The target was the ribonuclease P protein component.

Target sequence: MSSLIKQKNSLDKQQRIERVVKRSDFIRASKTKPIISRGIILQIFKRGNEENPRYGITVTKKIGNAIIRNRIKRRLRHAIKQLLPKYGKSGYDYILIATNEIHNLTWKDILEEIVNALEGTSE

Starting minibinder sequence: QNYLYSAEALRDYLAAVPNPTEAEVEQMVKIREALEKRFEKGELSNEQMGLVLEIADLIDEYRAAQ

Predicted structure:
């Protein structure tokens, strides 16, 4: 009786993208070497499990007032949620941090810079 | 009544209603949320999502002005 060999396929259709909520998980990712792009910093932490990819967003008060920060968070959230189904790996956390240059970026620019950061992680 | 709104239609609506009521803002929020879901499903172009984001900014401005 041959058992089916369990195979994990990171290309399984329908990945769910979840949100990082615990402060400790943000701190954990902040200790990794950041990937710096124009207007954003990307931090990637390998959890070492097979759960769905997760994202987090940090926009500090130095970036702007509450209206400005919410505008930036909205754009980063939609961008990363759109891109992680293609670029995200199971068991990884992806934290986006806005930098001051983000004020100079259009929606299209934000998408491009996040793609550049995600693709720039390969050795 | 269905949720087949477009980003272009919502932009045109906002251009026609410069000072929306609370009820109209609530409707715009529902339409914006529906369009965001379509973007997540790959049903909107990046340009169309740009329009949705501009609308979301306007909604935030209306709510902050109250």
């Amino acid at each position: 009786m041959s058992s089916l060999i369990k195979q994990k396929n990171s290309l399984d259709k329908q990945q769910r993208i979840e949100r990082v909520v615990k402060r400790s998980d943000f701190i954990r990712a902040s200790k990794t070497k950041p990937i710096i792009s124009r207007g954003i910093i990307l931090q990637i932490f390998k959890r070492g499990n097979e759960e769905n990819p997760r994202y987090g967003i940090t926009v500090t008060k130095k970036i702007g007032n509450a209206i400005i920060r919410n505008r930036i968070k909205r754009r980063l959230r939609h961008a990363i949620k759109q891109l992680l189904p293609k670029y995200g790996k199971s068991g990884y956390d992806y934290i986006l941090i806005a930098t001051n240059e983000i004020h100079n970026l259009t929606w299209k620019d934000i998408l491009e810079e996040i793609v550049n950061a995600l693709e720039g992680t390969s050795e | 009544q269905n949720y087949l709104y477009s980003a272009e239609a919502l932009r045109d609506y906002l251009a026609a209603v410069p000072n929306p009521t609370e009820a109209e803002v609530e409707q715009m929020v529902k339409i914006r949320e529906a369009l965001e879901k379509r973007f997540e499903k790959g049903e909107l172009s990046n340009e169309q999502m740009g329009l949705v984001l501009e609308i979301a900014d306007l909604i935030d401005e209306y709510r902050a002005a109250q």

Every structure and binding outcome here was a computed prediction, not a measurement.

On the matter of E40->R/N46->R, predicted binding suffered badly, and the starting design remained the incumbent. Binder E40, on helix 2, had formed a salt bridge with target K81, while N46, on helix 3, had made a backbone hydrogen bond to target W107 and rested against L111. The variant could not be placed reliably. Arginine facing a lysine was a plausible cause, though neither substitution was tested alone.

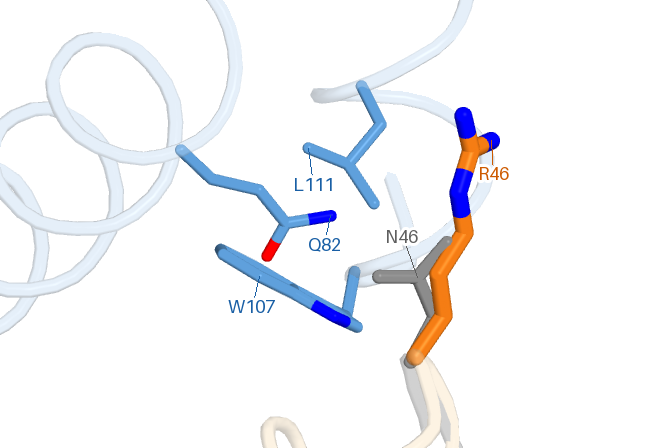
N46->R near target Q82, W107 and L111, with the old side chain gray, the new one orange and target residues blue. Throughout, dashed lines are the polar contacts of just the one model drawn; a bond that most other predictions lack is treated as absent in the text.

The next step evaluated E36->F/G50->F/E54->R/D57->E, and the result was a far looser predicted binder than the incumbent. Binder E36 had hydrogen-bonded to target H78, and D57 had paired with target R71, R74 and R75. G50 and E54 had only grazed target W107 and R75, respectively. No dependable complex emerged, leaving added bulk, charge reversal and the longer acid all under suspicion.

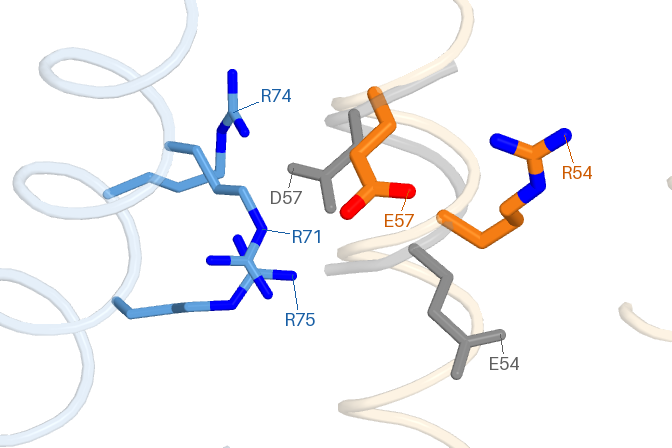
D57->E and E54->R, overlaid on the incumbent's pose, with target R71, R74 and R75.

Had M49->A/D60->N been adopted, the target would have been held much more weakly, by prediction. On helix 3, M49 had lain against target H78 and W107, and D60 had made a hydrogen bond to target N70 and a salt bridge to R74. Alanine removed most of a hydrophobic side chain and asparagine removed a charge; either loss could explain why the binder's placement became uncertain.

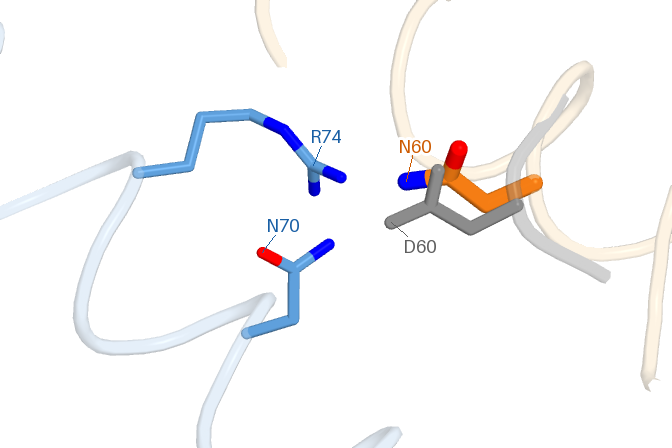
D60->N, overlaid on the incumbent's pose, with target N70 and R74.

The F39->S/N46->I/D57->F/D60->Q variant engaged the target far less strongly in the model than the incumbent did. Binder F39 had leaned on target Q82 and W107, a surface that serine could hardly cover. Both aspartates that paired with target arginines were also gone, a likely heavy cost against so basic a patch. Without a credible complex, the effect of isoleucine at binder position 46 stayed unknown.

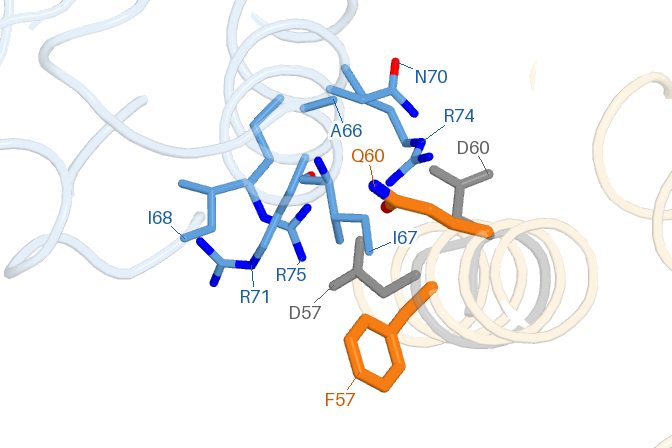
D57->F and D60->Q on the incumbent's pose, near target I67, N70, R71, R74 and R75.

Tried A34->L/L53->N; binding dropped sharply, per model. Binder A34 had made no lasting contact, whereas L53 had nestled against target R74, R75 and W107. Leucine suited the indole ring and the aliphatic stems of the arginines, so the short, polar asparagine seemed the likelier reason that no clear binding mode survived.

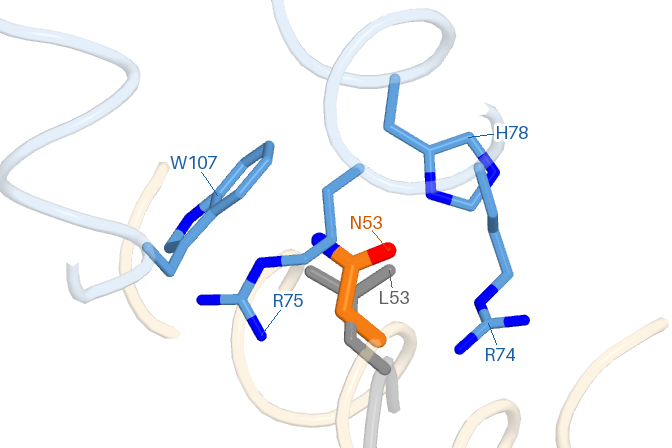
L53->N among target R74, R75, H78 and W107.

As for F39->N/N46->M/G50->V/E54->S, modelled binding suffered greatly. Binder F39, N46 and G50 had all bordered target W107, and E54 had brushed target R75. Removing an aromatic ring on one side of the tryptophan while adding bulk on another may have spoiled the fit, but the structure was too uncertain to confirm this.

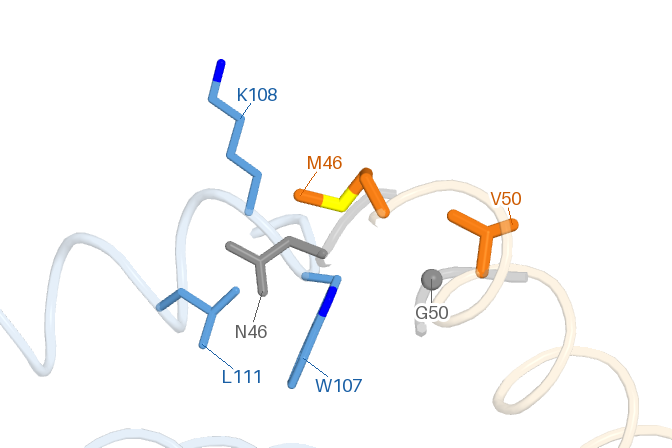
N46->M and G50->V on the incumbent's pose, beside target W107, K108 and L111.

It was E40->Q/E54->S/D57->I/D60->Y that came next, giving a much looser predicted binder than the incumbent. Every substitution replaced an acid with a neutral residue, removing the partners of target K81, R71, R74 and R75. The variant found no convincing position, consistent with an interface that depended on complementary charge.

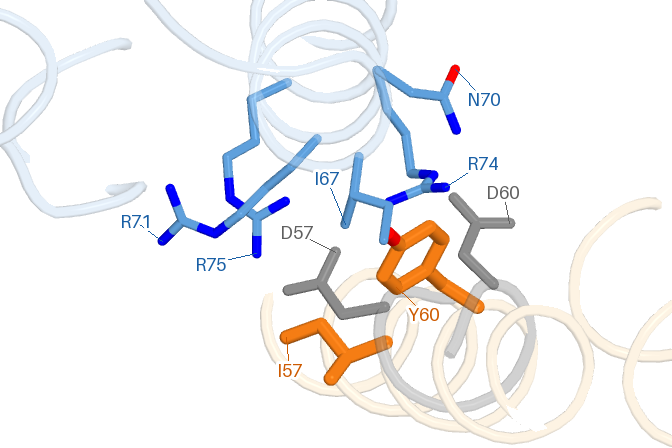
D57->I and D60->Y on the incumbent's pose, with target I67, N70, R71, R74 and R75.

Had A9->T/A56->W/L58->K/E61->R been adopted, the target would have been held about as tightly in the model, so the incumbent stayed. Binder A56 had touched target R74, and tryptophan reached H78 as well; the other substituted positions made no steady contact. Elsewhere, binder F39 traded target W107 for K81, N46 gained a hydrogen bond to target Q82, A64 met target I67, and D60 lost its hydrogen bond to target N70. Gains and losses apparently cancelled.

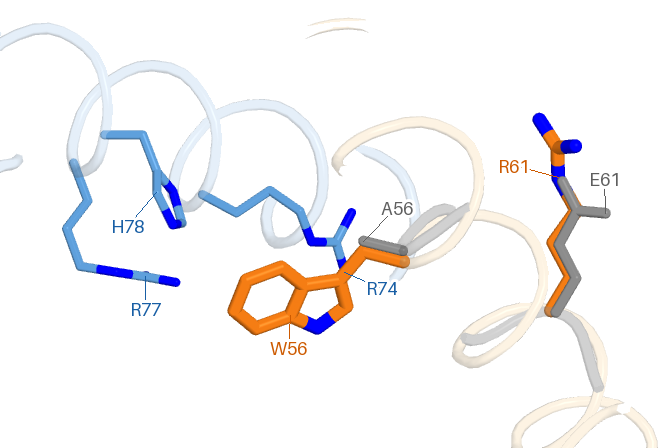
A56->W and E61->R with target R74, R77 and H78.

The Y13->W/P20->L/L53->H/A56->P variant was predicted to engage the target far less strongly than the incumbent did. Binder Y13 and P20 had no regular partners on the target, but L53 and A56 had both met target R74. Histidine made a hydrophobic contact more polar, and proline probably distorted helix 3. No reliable arrangement of the chains resulted.

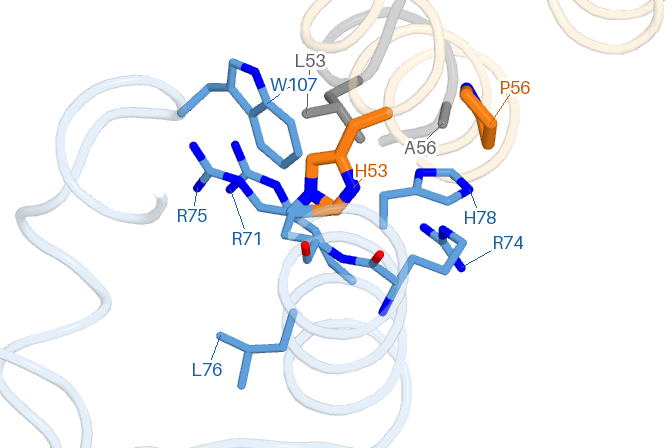
L53->H and A56->P near target R71, R74, R75, H78 and W107.

Tried F39->L/M49->S/L53->K/D57->P; binding fell steeply, per model. This step altered the hydrophobic binder residues around target W107, put a lysine beside target R74 and R75, and exchanged the aspartate that paired with them for a helix-breaking proline. With so many liabilities and no trustworthy complex, no single cause could be assigned.

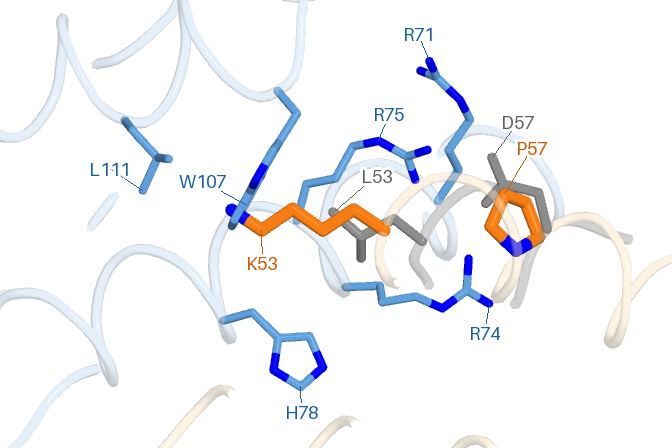
L53->K and D57->P on the incumbent's pose, near target R71, R74, R75 and W107.

On the matter of E40->F/D57->E, predicted binding suffered severely. Phenylalanine could not replace the salt bridge from binder E40 to target K81. Glutamate kept the charge of D57, but its extra methylene may have misplaced the carboxylate among the target arginines. The variant did not dock convincingly, and D57->E was never tested alone.

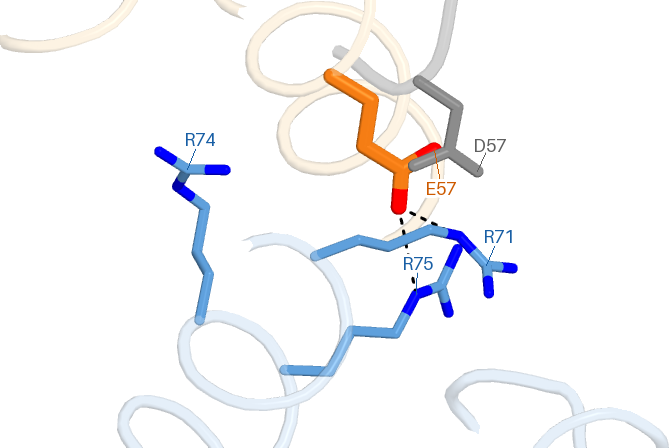
D57->E with target R71, R74 and R75.

The following step evaluated D12->A/E22->P/K41->R/N46->V, and the result was a tighter predicted binder, which became the incumbent. Binder V46 kept the backbone hydrogen bond to target W107 and the contact with L111, and added packing against K108. A small hydrophobic side chain plausibly suited the leucine and the lysine's stem. The other substitutions made no steady contact, although indirect contributions could not be excluded.

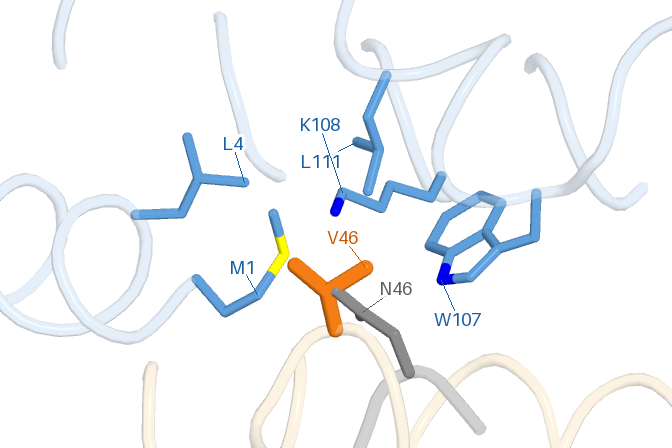
N46->V with target M1, L4, W107, K108 and L111.

With R32->E/F39->M/L58->R/E61->V, the target was expected to be held more tightly, and these substitutions were carried forward too. Binder R32 had sat near target R74, so glutamate probably relieved a repulsion, though it formed no lasting contact. M39 kept the phenylalanine's contact with target H78 but not those with Q82 and W107. V61 skimmed target I67, and binder R58 had no steady partner. The binder also shifted, and its E36 lost both packing and hydrogen bonding to target H78, so the gain belonged only to the set as a whole.

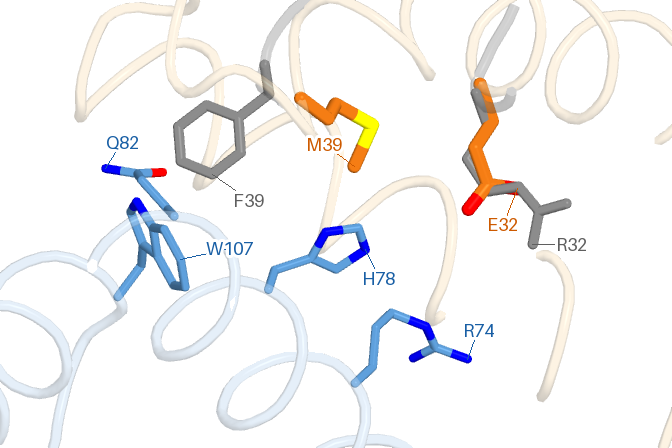
F39->M and R32->E with target R74, H78, Q82 and W107.

The M39->I/L53->F variant engaged the target less strongly than the new incumbent did, by prediction, and was dropped. Binder I39 only just reached target H78, where methionine had packed. F53 kept the leucine's contacts with target R74, R75 and W107 and added H78. The wider reach brought no net benefit, perhaps because the ring fitted less well or because the shorter, branched isoleucine cost more.

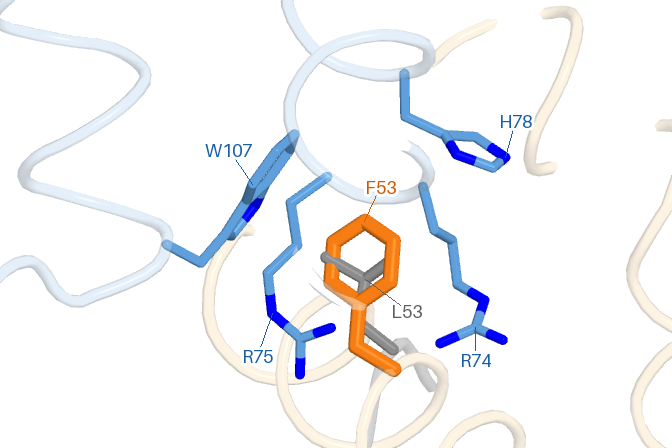
L53->F among target R74, R75, H78 and W107.

Tried E33->K/M39->F/L53->P/R58->Q; binding dropped heavily, per model. Binder E33 and R58 had no steady contacts, and phenylalanine at 39 had been tolerated in earlier incumbents. Suspicion for the poorly defined complex therefore fell on P53, which removed the leucine lying against target W107 and took away a backbone amide hydrogen within helix 3.

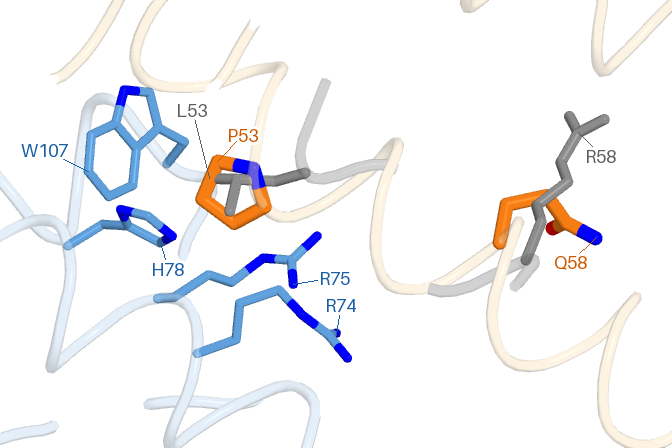
L53->P and R58->Q on the incumbent's pose, with target R74, R75, H78 and W107.

As for V46->I/L53->M/E54->R/D57->S, computed binding suffered badly. The substitutions at 46 and 53 stayed hydrophobic, but serine gave up the salt bridges to target R71, R74 and R75, and binder R54 brought positive charge toward the same patch. Electrostatics seemed the likeliest explanation, though there was no dependable structure to inspect.

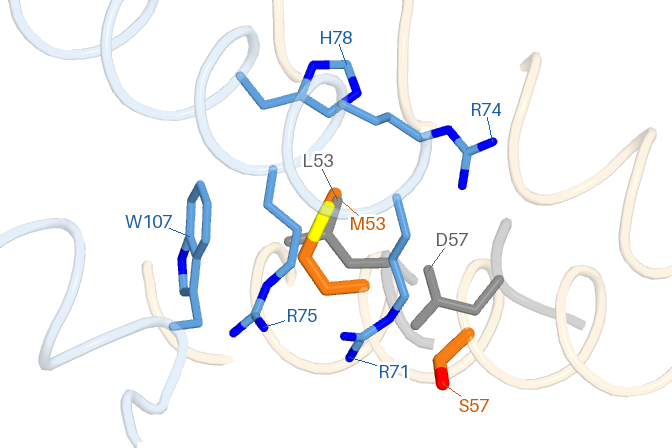
L53->M and D57->S with target R71, R74, R75, H78 and W107.

It was G50->L/A56->Y that was evaluated next, and it gave a far looser predicted binder than the incumbent. Binder G50 had lightly touched target W107, and A56 had rested on target R74. The variant had no settled position on the target. Since tryptophan had been tolerated at 56 in an earlier background, crowding by leucine at 50 was the more plausible cause.

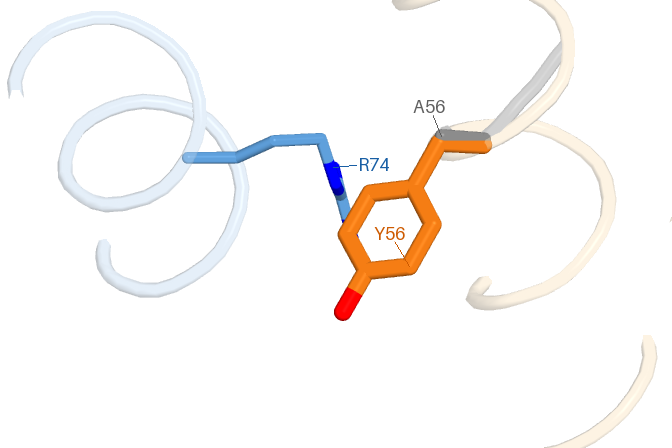
A56->Y, overlaid on the incumbent's pose, beside target R74.

Had M49->W/L53->Q been adopted, the predicted hold on the target would have been much weaker. Binder M49 and L53 had together covered target W107. A rigid indole in place of flexible methionine may have crowded that site, while glutamine made it more polar. The model offered no firm placement to separate these effects.

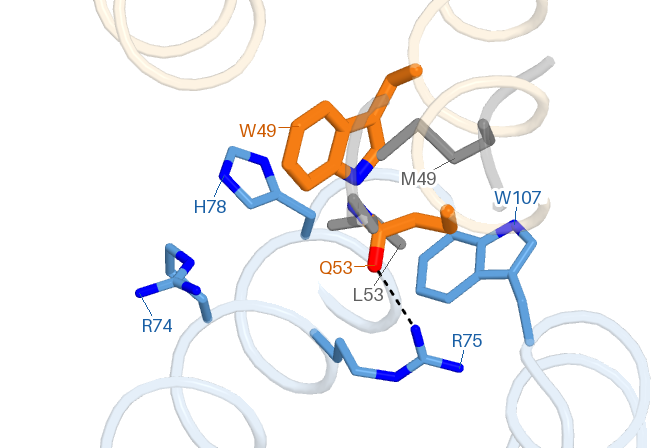
L53->Q and M49->W with target R74, R75, H78 and W107.

The V17->F/V25->A variant was predicted to engage the target more strongly than the incumbent did, and replaced it. Neither binder position, 17 in a loop or 25 on helix 2, made steady contact before or after. Elsewhere, binder E36 regained its hydrogen bond and packing with target H78, M39 gained a backbone hydrogen bond to target Q82, and M49 lost contact with target H78. Repacking within the binder may have adjusted the interface, but the contacts did not show how.

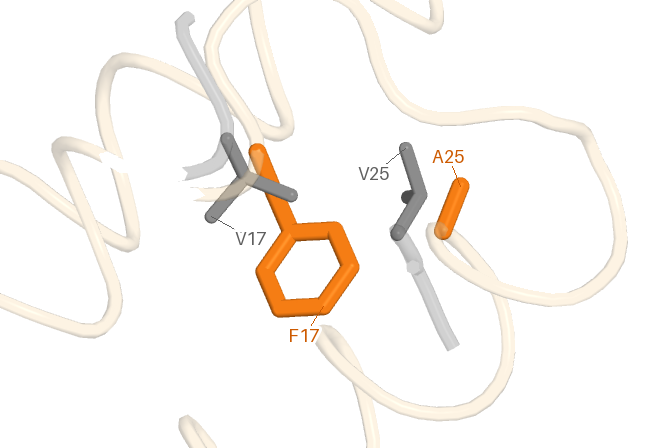
V17->F and V25->A, with no target residue near enough to be drawn.

That variant was the best design overall, predicted to bind far better than the start. It carried D12->A/V17->F/E22->P/V25->A/R32->E/F39->M/K41->R/N46->V/L58->R/E61->V.

Final sequence: QNYLYSAEALRAYLAAFPNPTPAEAEQMVKIEEALEKRMERGELSVEQMGLVLEIADRIDVYRAAQ

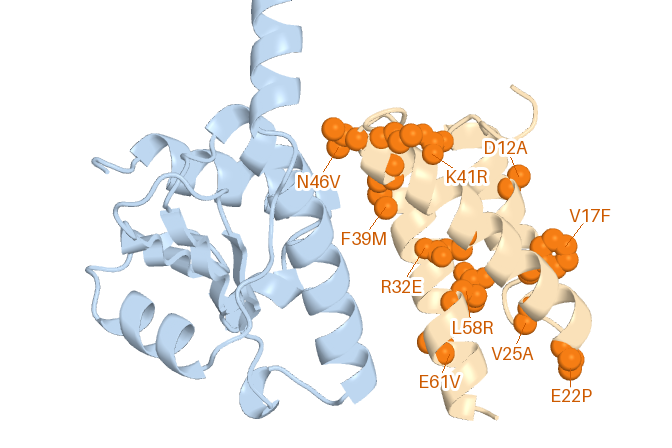
The final complex, with the target pale blue, the binder pale orange and side chains that differ from the start as orange spheres.

The predictions favored a binder that met this target's basic surface with acids: D57 against target R71, R74 and R75, D60 against target R74 and N70, E40 against target K81, and E36 against target H78. Beside these they favored medium-sized hydrophobic side chains, with L53 and M49 around target W107, M39 on target H78, and a compact V46 against target K108 and L111. Alanine sufficed at binder positions 56 and 64, facing target R74 and I67.

The predictions disfavored variants that neutralized the salt-bridging acids, added positive charge opposite the target's basic residues, enlarged binder G50, made position 53 polar, or put proline in helix 3. Every improvement left binder E40, M49, L53, D57 and D60 intact and came from changes around or away from them. Because substitutions always came in groups, each preference at a single position remained an inference.